# Minibinder variants against a DUF6922 domain-containing protein

Target, a DUF6922 domain-containing protein: MKTNHTIQDLSPHLFWDVDFATLSFEKSKDQIIYKVLEFGLMKDWNIIKDVYGLETIKNISLELRSLDVVTLAFLSNLFQIDKSNFRCYKLRQSNPSFWNY

Starting binder: NNPGGKLNPAEEEELAYNGFMLKMQIRKLKLAIEALKKEGKDVKRHLKAIKELMDLNKEVLELIIPRPGDARKKLKKVKKLHDELEKEVKEIA

This is the structural model for those sequences.
Amino acid sequence: MKTNHTIQDLSPHLFWDVDFATLSFEKSKDQIIYKVLEFGLMKDWNIIKDVYGLETIKNISLELRSLDVVTLAFLSNLFQIDKSNFRCYKLRQSNPSFWNY
Amino acid sequence: NNPGGKLNPAEEEELAYNGFMLKMQIRKLKLAIEALKKEGKDVKRHLKAIKELMDLNKEVLELIIPRPGDARKKLKKVKKLHDELEKEVKEIA
Repeated sequence: MKTNHTIQDLSPHLFWDVDFATLSFEKSKDQIIYKVLEFGLMKDWNIIKDVYGLETIKNISLELRSLDVVTLAFLSNLFQIDKSNFRCYKLRQSNPSFWNY
Repeated sequence: NNPGGKLNPAEEEELAYNGFMLKMQIRKLKLAIEALKKEGKDVKRHLKAIKELMDLNKEVLELIIPRPGDARKKLKKVKKLHDELEKEVKEIA
């Protein structure tokens, strides 16, 4: 939020399946955070921290339907929130065949 | 030497951070190898090596929750292999 970032600063591999020109940080917040958490590089993680802040990333990540176990462990420790509070963890426990990395 | 043991909170935090970091580092290296292939460089061995490295990292993911001590040991081995491959890739870049 305090730095000058543009959508073009994010790694292009994150958005191979969408028109990159249609993305905005404000309107595409959920999609951008999800893509960076699952597939991003360290620079992308730093960008979304600067643009959104950790509180926003926390709140959105709690509601994501799918995160791999490494990402979940990272967020759980970073935010000091038990893994059972994450939607992706709850979905995995109620439907074991749904589980993917 | 604690191959399946519990980790204290500081060790768990470090494991989680390093696991997330290594995932991103391996992806960056894979993208670098693919870029060299597009430039016409001979990267057959490096493509095989990065695939093996990704498979090993998947094994870390399977351990990180149920056996964090084992995950930590394997993560260190995967990190070493990543750094070795990264050095080789930089030499041909």

All structures and outcomes here were computed rather than measured, and real binding may differ.

## Helix 1 along the target's Met42, Trp45 and Asn77

The first trial changed a methionine on the binder's helix 1. In the Met21Val variant, predicted recognition of the target was better than in the starting design. Both side chains rested against the target's Met42, so the contacts alone did not explain the gain. The shorter valine may have supplied the same nonpolar contact with less flexibility to lose. This variant became the running best.

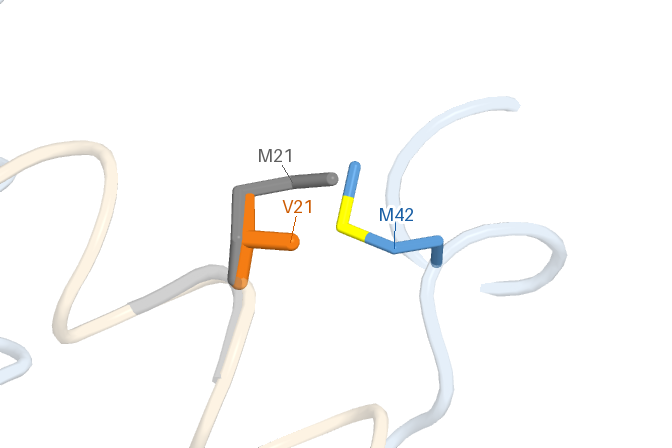
Met21Val beside the target's Met42, with the old side chain in gray, the new one in orange and the target in blue. The close-ups each come from a single predicted structure, whose polar contacts are dashed; a bond that most other predictions lack is treated as absent in the text.

When it came to Met24Val, predicted binding got far worse. The binder's Met24 had lain against the target's Gly40, Leu41, Met42 and Trp45, where a loop runs into a helix. With valine, the binder could not be placed reliably. A short, branched side chain probably could not span this surface as methionine had, and Met24 was kept.

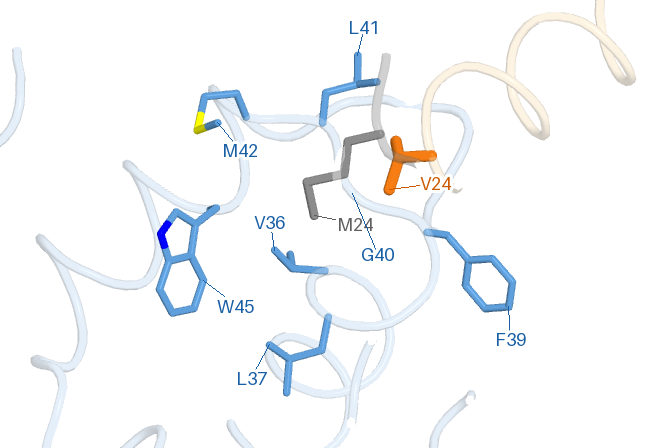
Met24Val among target residues including Gly40, Leu41, Met42 and Trp45.

Against the target, the Glu13His variant was predicted to perform on par with the running best. The binder's Glu13 had leaned on the target's Asn77, whereas histidine only grazed it. Loosening this contact seemed to cost little, which suggested a peripheral role. The mutation was not carried forward.

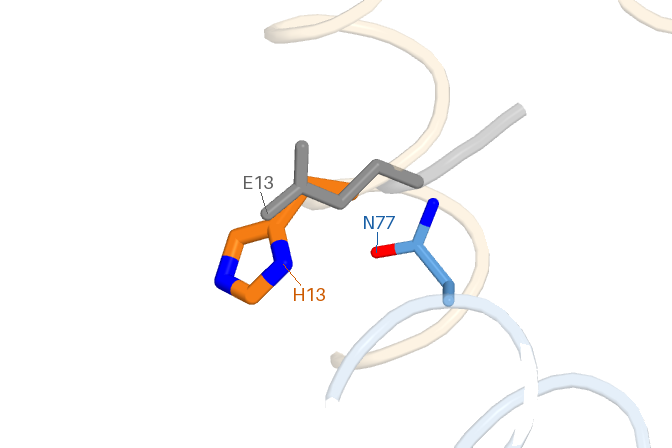
Glu13His next to the target's Asn77.

In the Phe20Leu variant, modelled recognition of the target was much poorer. The ring of the binder's Phe20 had sat against the target's Trp45, Thr71 and Phe74, and without it no dependable arrangement of the complex emerged. Leucine is hydrophobic but smaller and not aromatic, so hydrophobicity alone was apparently insufficient beside these target rings. Phe20 stayed.

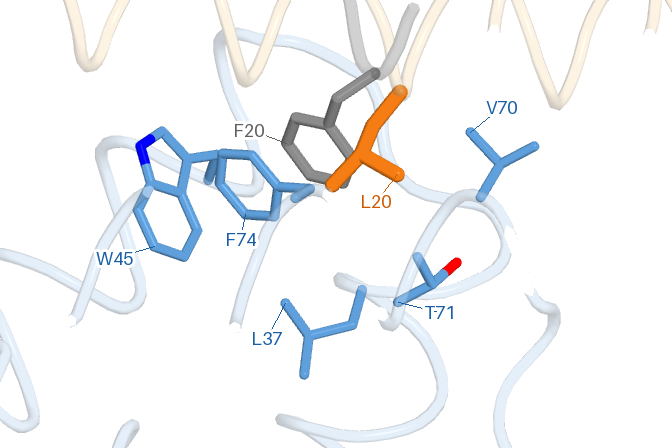
Phe20Leu with the target's Leu37, Trp45, Val70, Thr71 and Phe74.

With Phe20Thr, predicted binding also got far worse, and the mutation was dropped. The binder's position on the target was again uncertain. Threonine would leave most of the ring's space empty and bring a hydroxyl into largely nonpolar surroundings, and its branching near the backbone suits helices poorly.

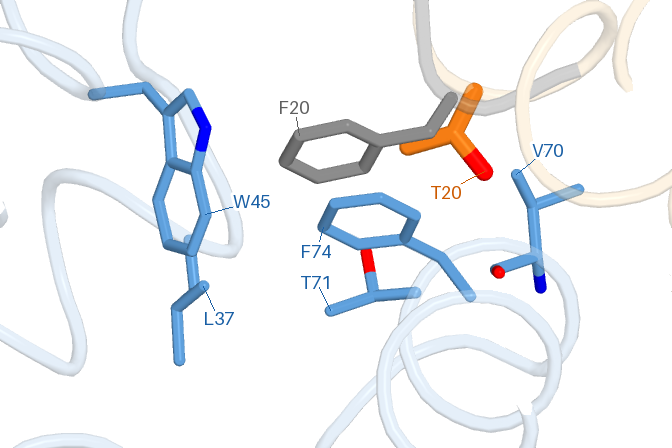
Phe20Thr laid onto the earlier design's pose, near the target's Trp45, Thr71 and Phe74.

The Met24Asn variant was predicted to perform worse than the running best and was set aside. It gave no trustworthy placement from which to read new contacts. Asparagine is polar and, like valine, shorter than methionine, so both results suggested that the target's surface from Gly40 to Trp45 called for a long nonpolar side chain.

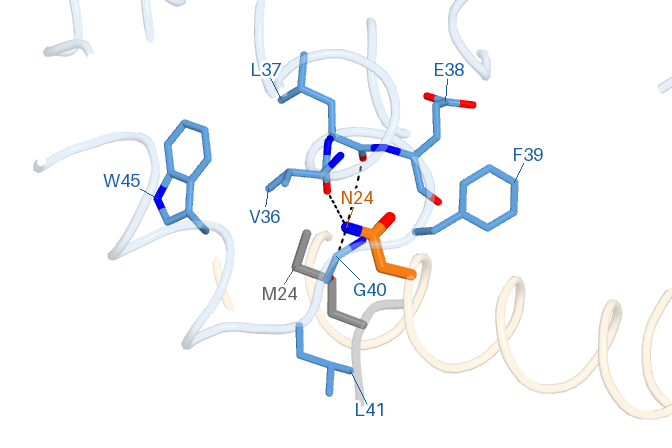
Met24Asn among target residues including Phe39, Gly40, Leu41 and Trp45.

## The target's helix around Ala73 and loop around Leu41

In the Ile64Phe variant, predicted recognition of the target was far better. On the binder's helix 2, Ile64 had only brushed the target's Val70, while phenylalanine settled against Val69, Val70 and Ala73. The larger ring probably covered a nonpolar patch that isoleucine had left open. Elsewhere, the binder's Arg27 gained a hydrogen bond to the backbone of the target's Gly40, and the binder's Ala16 lost contact with the target's Asn77. The mutation joined Met21Val in the running best.

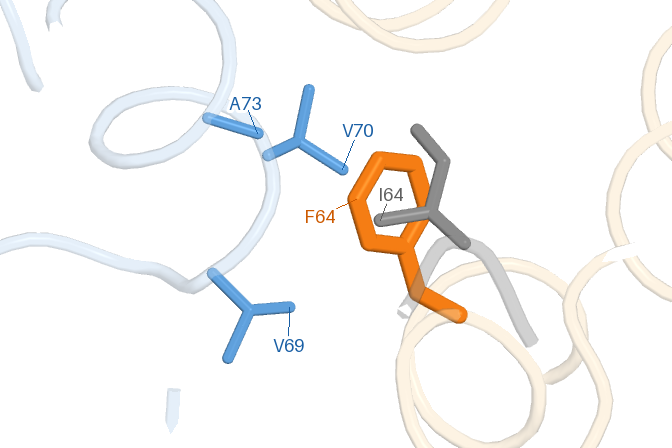
Ile64Phe beside the target's Val69, Val70 and Ala73.

When it came to Arg27Tyr, on helix 1, computed binding got much worse. Arginine had lain along the target's His13, Phe39 and Leu41 and hydrogen-bonded to the backbone of Glu38, Phe39 and Gly40. Tyrosine kept only the His13 contact, and the binder's Val21 came away from the target's Met42. The rigid ring probably could not follow the path of the flexible arginine, which was retained.

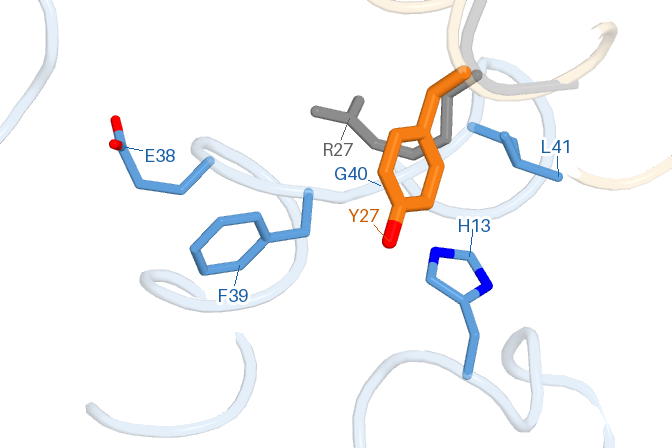
Arg27Tyr with the target's His13 and Glu38 through Leu41.

Against the target, the Phe20Met variant was predicted to perform far worse than the running best. In that design the binder's Phe20 met the target's Thr71 and Phe74, but methionine left the binding mode unresolved. Together with the leucine and threonine results, this pointed to a need for a broad, flat ring, and Phe20 remained.

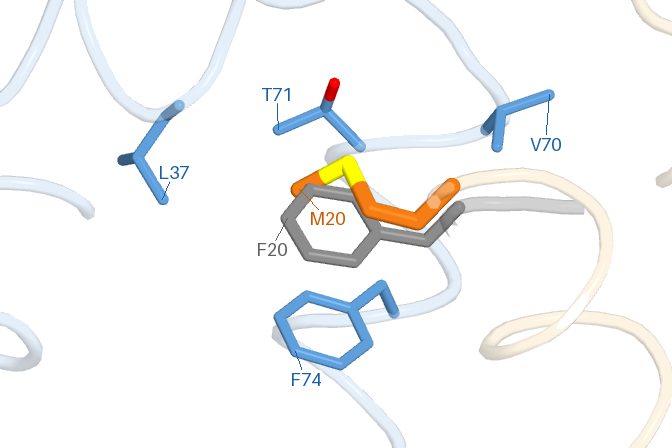
Phe20Met with the target's Leu37, Val70, Thr71 and Phe74.

In the Ala16Met variant, expected recognition of the target was far poorer. Alanine, on helix 1, had touched the target's Ala73, and methionine reached Asn77 as well. The binder's Lys28 also gained contact with the target's Leu41, but its Tyr17 and Phe64 parted from the target's Phe74 and Val69, respectively. Extra bulk at a close approach may have shifted the binder and disturbed more useful packing. Ala16 was kept.

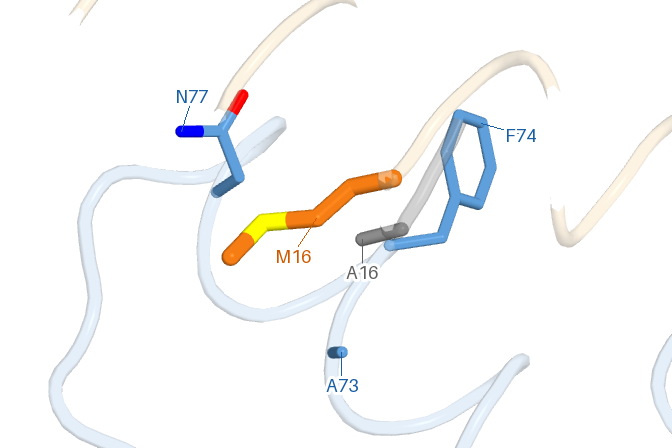
Ala16Met facing the target's Ala73, Phe74 and Asn77.

## Helix 2 away from the target, and the patch at its His13 and Leu41

With Met54Lys, predicted binding stayed about where it was. Neither side chain at this helix 2 position made lasting contact with the target, which may be why a new positive charge was tolerated. The running best was unchanged.

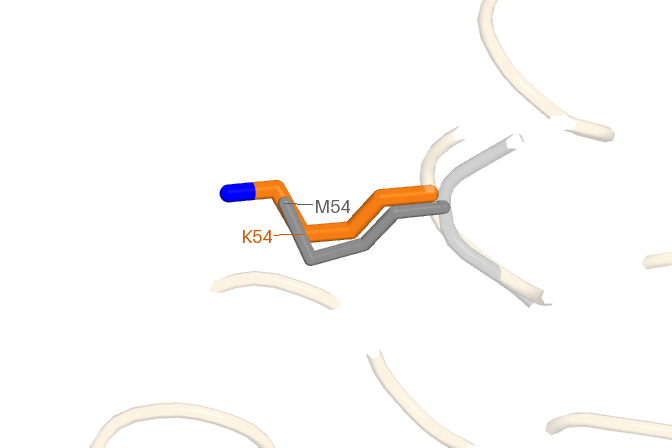
Met54Lys, with no target residue near enough to be drawn.

The Leu31Gly variant was predicted to perform far worse than the running best and was discarded. Leucine, on helix 1, had covered the target's His13 and Leu41. Glycine made no persistent contact, and the binder's Arg27, a helical turn away, also lost its packing against the target's His13. Removing the side chain probably exposed this patch, and glycine may have loosened the helix too.

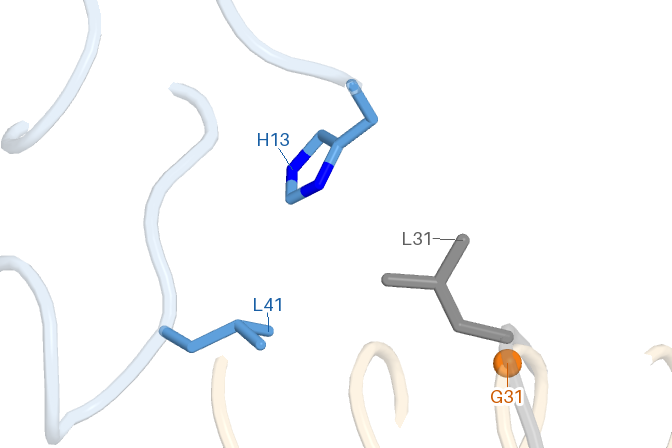
Leu31Gly opposite the target's His13 and Leu41.

In the Arg27Ala variant, modelled recognition of the target was much poorer. Alanine only skimmed the target's Leu41, giving up arginine's packing and its hydrogen bonds to the target backbone. The binder's Phe20 picked up the target's Leu37, while the binder's Val21 lost the target's Met42. Since packing and hydrogen bonds vanished together, this trial could not separate their contributions. The mutation was not adopted.

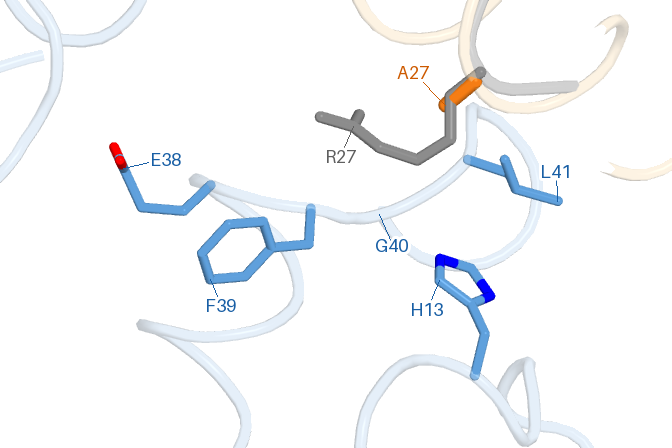
Arg27Ala with the target's His13 and Glu38 through Leu41.

When it came to Arg27Met, predicted binding got better. Methionine preserved the packing against the target's His13, Phe39 and Leu41 without arginine's hydrogen bonds. The binder's Ala16 also gained contact with the target's Phe74, and the binder's Phe20 with the target's Leu37. Read alongside tyrosine and alanine, this suggested that a long, flexible chain across the patch mattered more than a polar tip. Methionine may also have avoided the cost of partly burying a charge. The mutation was carried forward.

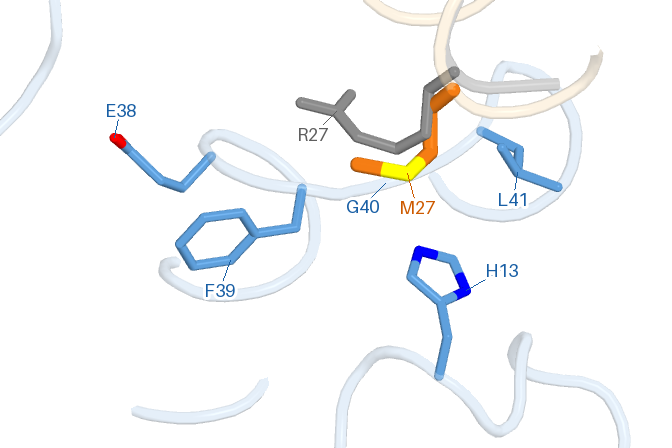
Arg27Met with the target's His13 and Glu38 through Leu41.

Against the target, the Leu31Gln variant was predicted to perform worse than the running best. Glutamine held on to the target's His13 but not Leu41. The binder's Met27, Phe20 and Ala16 lost contact with the target's His13, Leu37 and Phe74, respectively. In exchange, Ala16 met the target's Asn77, and the binder's Lys23 gained packing against the target's Asp68 and a hydrogen bond to the backbone of its Glu38. These additions apparently did not repay the lost nonpolar packing, and Leu31 stayed.

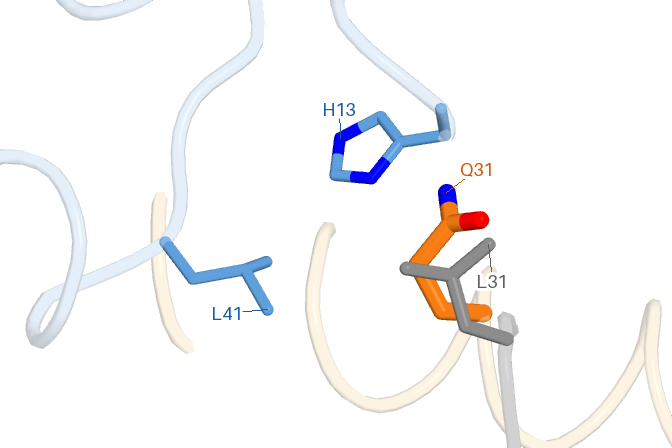
Leu31Gln opposite the target's His13 and Leu41.

## The flanks of the helix 1 contact surface and the body of helix 2

In the Ala16Lys variant, predicted recognition of the target was far poorer. The methyl group of the binder's Ala16 had nestled against the target's Ala73 and Phe74, and with lysine no convincing placement was found. As with methionine, the likely problem was limited room, perhaps compounded here by a charge beside nonpolar residues. Alanine was retained.

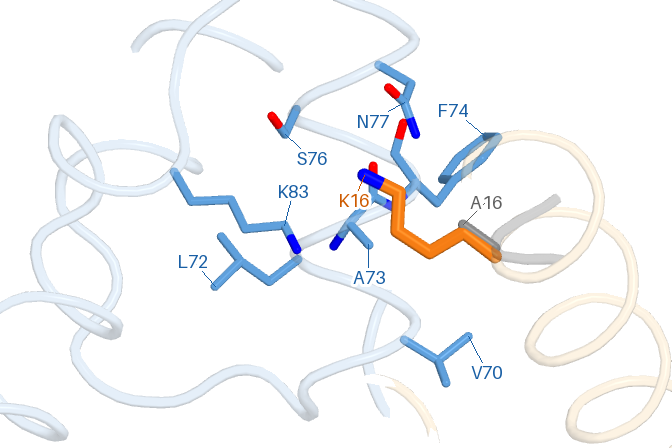
Ala16Lys laid onto the earlier design's pose, near target residues including Ala73, Phe74 and Asn77.

With Leu53Ile, computed binding got better, and the mutation entered the running best. Neither residue at this helix 2 position was in steady contact with the target, so the contacts did not explain the result. An adjustment of the binder's own packing was one possibility.

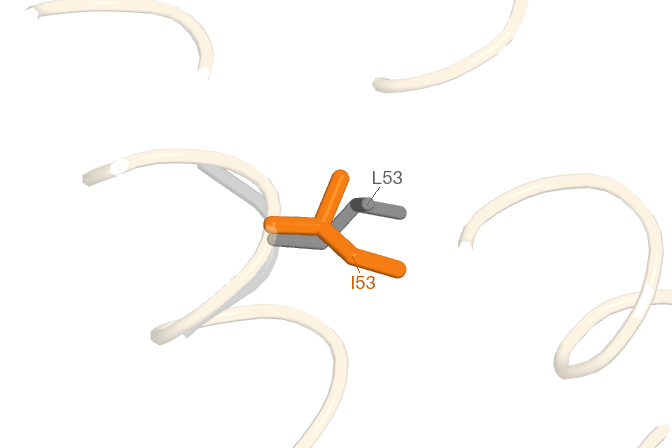
Leu53Ile, with no target residue near enough to be drawn.

The Glu13Asn variant was predicted to perform on par with the running best. Asparagine kept glutamate's contact with the target's Asn77 and added a hydrogen bond to it. Near the rim of an interface, such a bond often just replaces one to water, which could explain the lack of benefit. Glu13 was left in place.

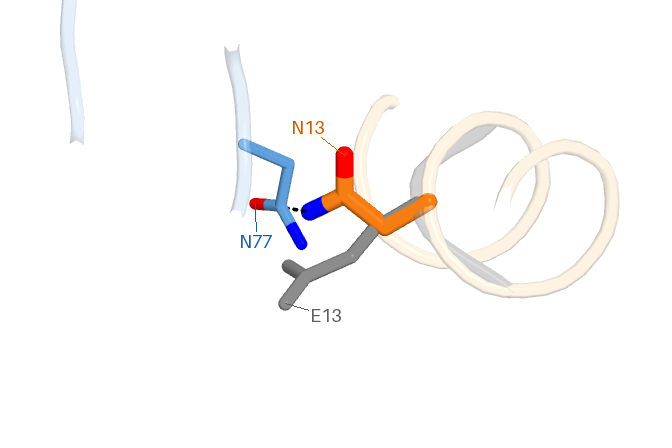
Glu13Asn next to the target's Asn77.

In the Leu31His variant, expected recognition of the target was far poorer. Like glutamine, histidine touched the target's His13 but missed Leu41. The binder's Lys28 reached that leucine instead, while the binder's Met27, Leu61 and Ile65 lost contact with the target's His13, Asp68 and Val69, respectively. The polar ring seemed a poor substitute for an aliphatic side chain, with effects extending to helix 2. Leu31 was kept.

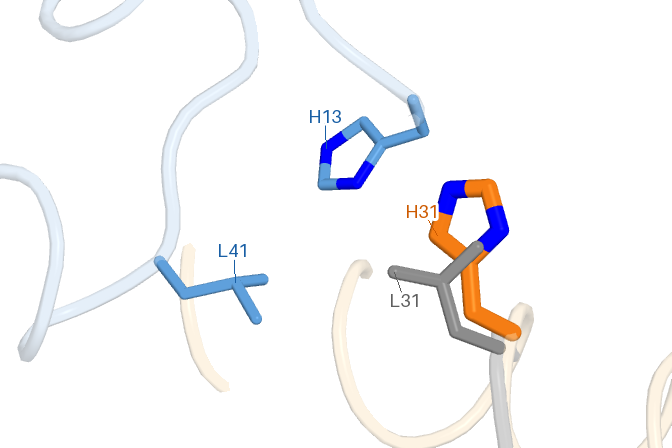
Leu31His opposite the target's His13 and Leu41.

## The interface as a whole

The best design overall combined Met21Val, Arg27Met, Leu53Ile and Ile64Phe. It was predicted to bind far better than the starting design, and its interface was modelled with confidence.

Its sequence: NNPGGKLNPAEEEELAYNGFVLKMQIMKLKLAIEALKKEGKDVKRHLKAIKEIMDLNKEVLELFIPRPGDARKKLKKVKKLHDELEKEVKEIA

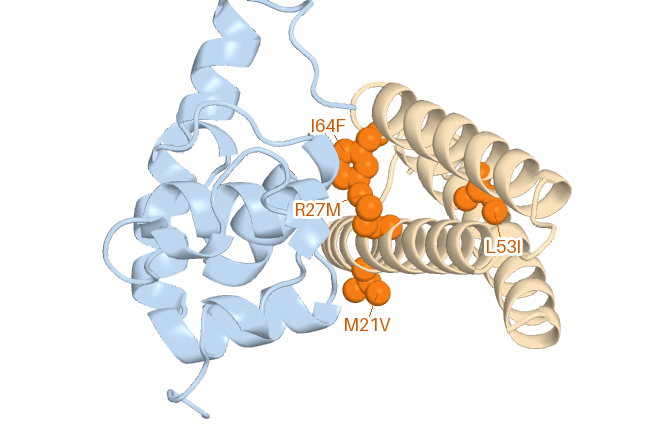
The whole final complex, with the target in pale blue, the binder in pale orange and the side chains that differ from the start as orange spheres.

The predictions favored a largely nonpolar face on the binder's helix 1, with a particular shape at each position. Position 20 did best with an aromatic ring against the target's Leu37, Trp45, Thr71 and Phe74. Positions 24 and 27 favored long, flexible methionines, which together covered the target's His13, Phe39 through Met42, and Trp45. Position 31 favored leucine against the target's His13 and Leu41. Smaller residues suited the other sites, with alanine at 16 facing the target's Ala73 and Phe74, and valine at 21 facing its Met42.

The binder's Lys23 supplied a salt bridge to the target's Asp68 and hydrogen bonds to its Thr71 and Leu37 backbone, although no mutation tested their worth. On helix 2, the predictions favored phenylalanine at 64 over the target's Val69, Val70 and Ala73, and, for unclear reasons, isoleucine at 53. Binder positions 13 and 54 were indifferent to the mutations tried.

The changes to avoid in the binder, as far as the predictions went, were long side chains at 16, loss of the ring at 20, shorter residues at 24, a tiny side chain or rigid ring at 27, and glycine or polar residues at 31. Added hydrogen bonds were no sure route to better predicted binding, which more often followed close, well-fitted nonpolar packing.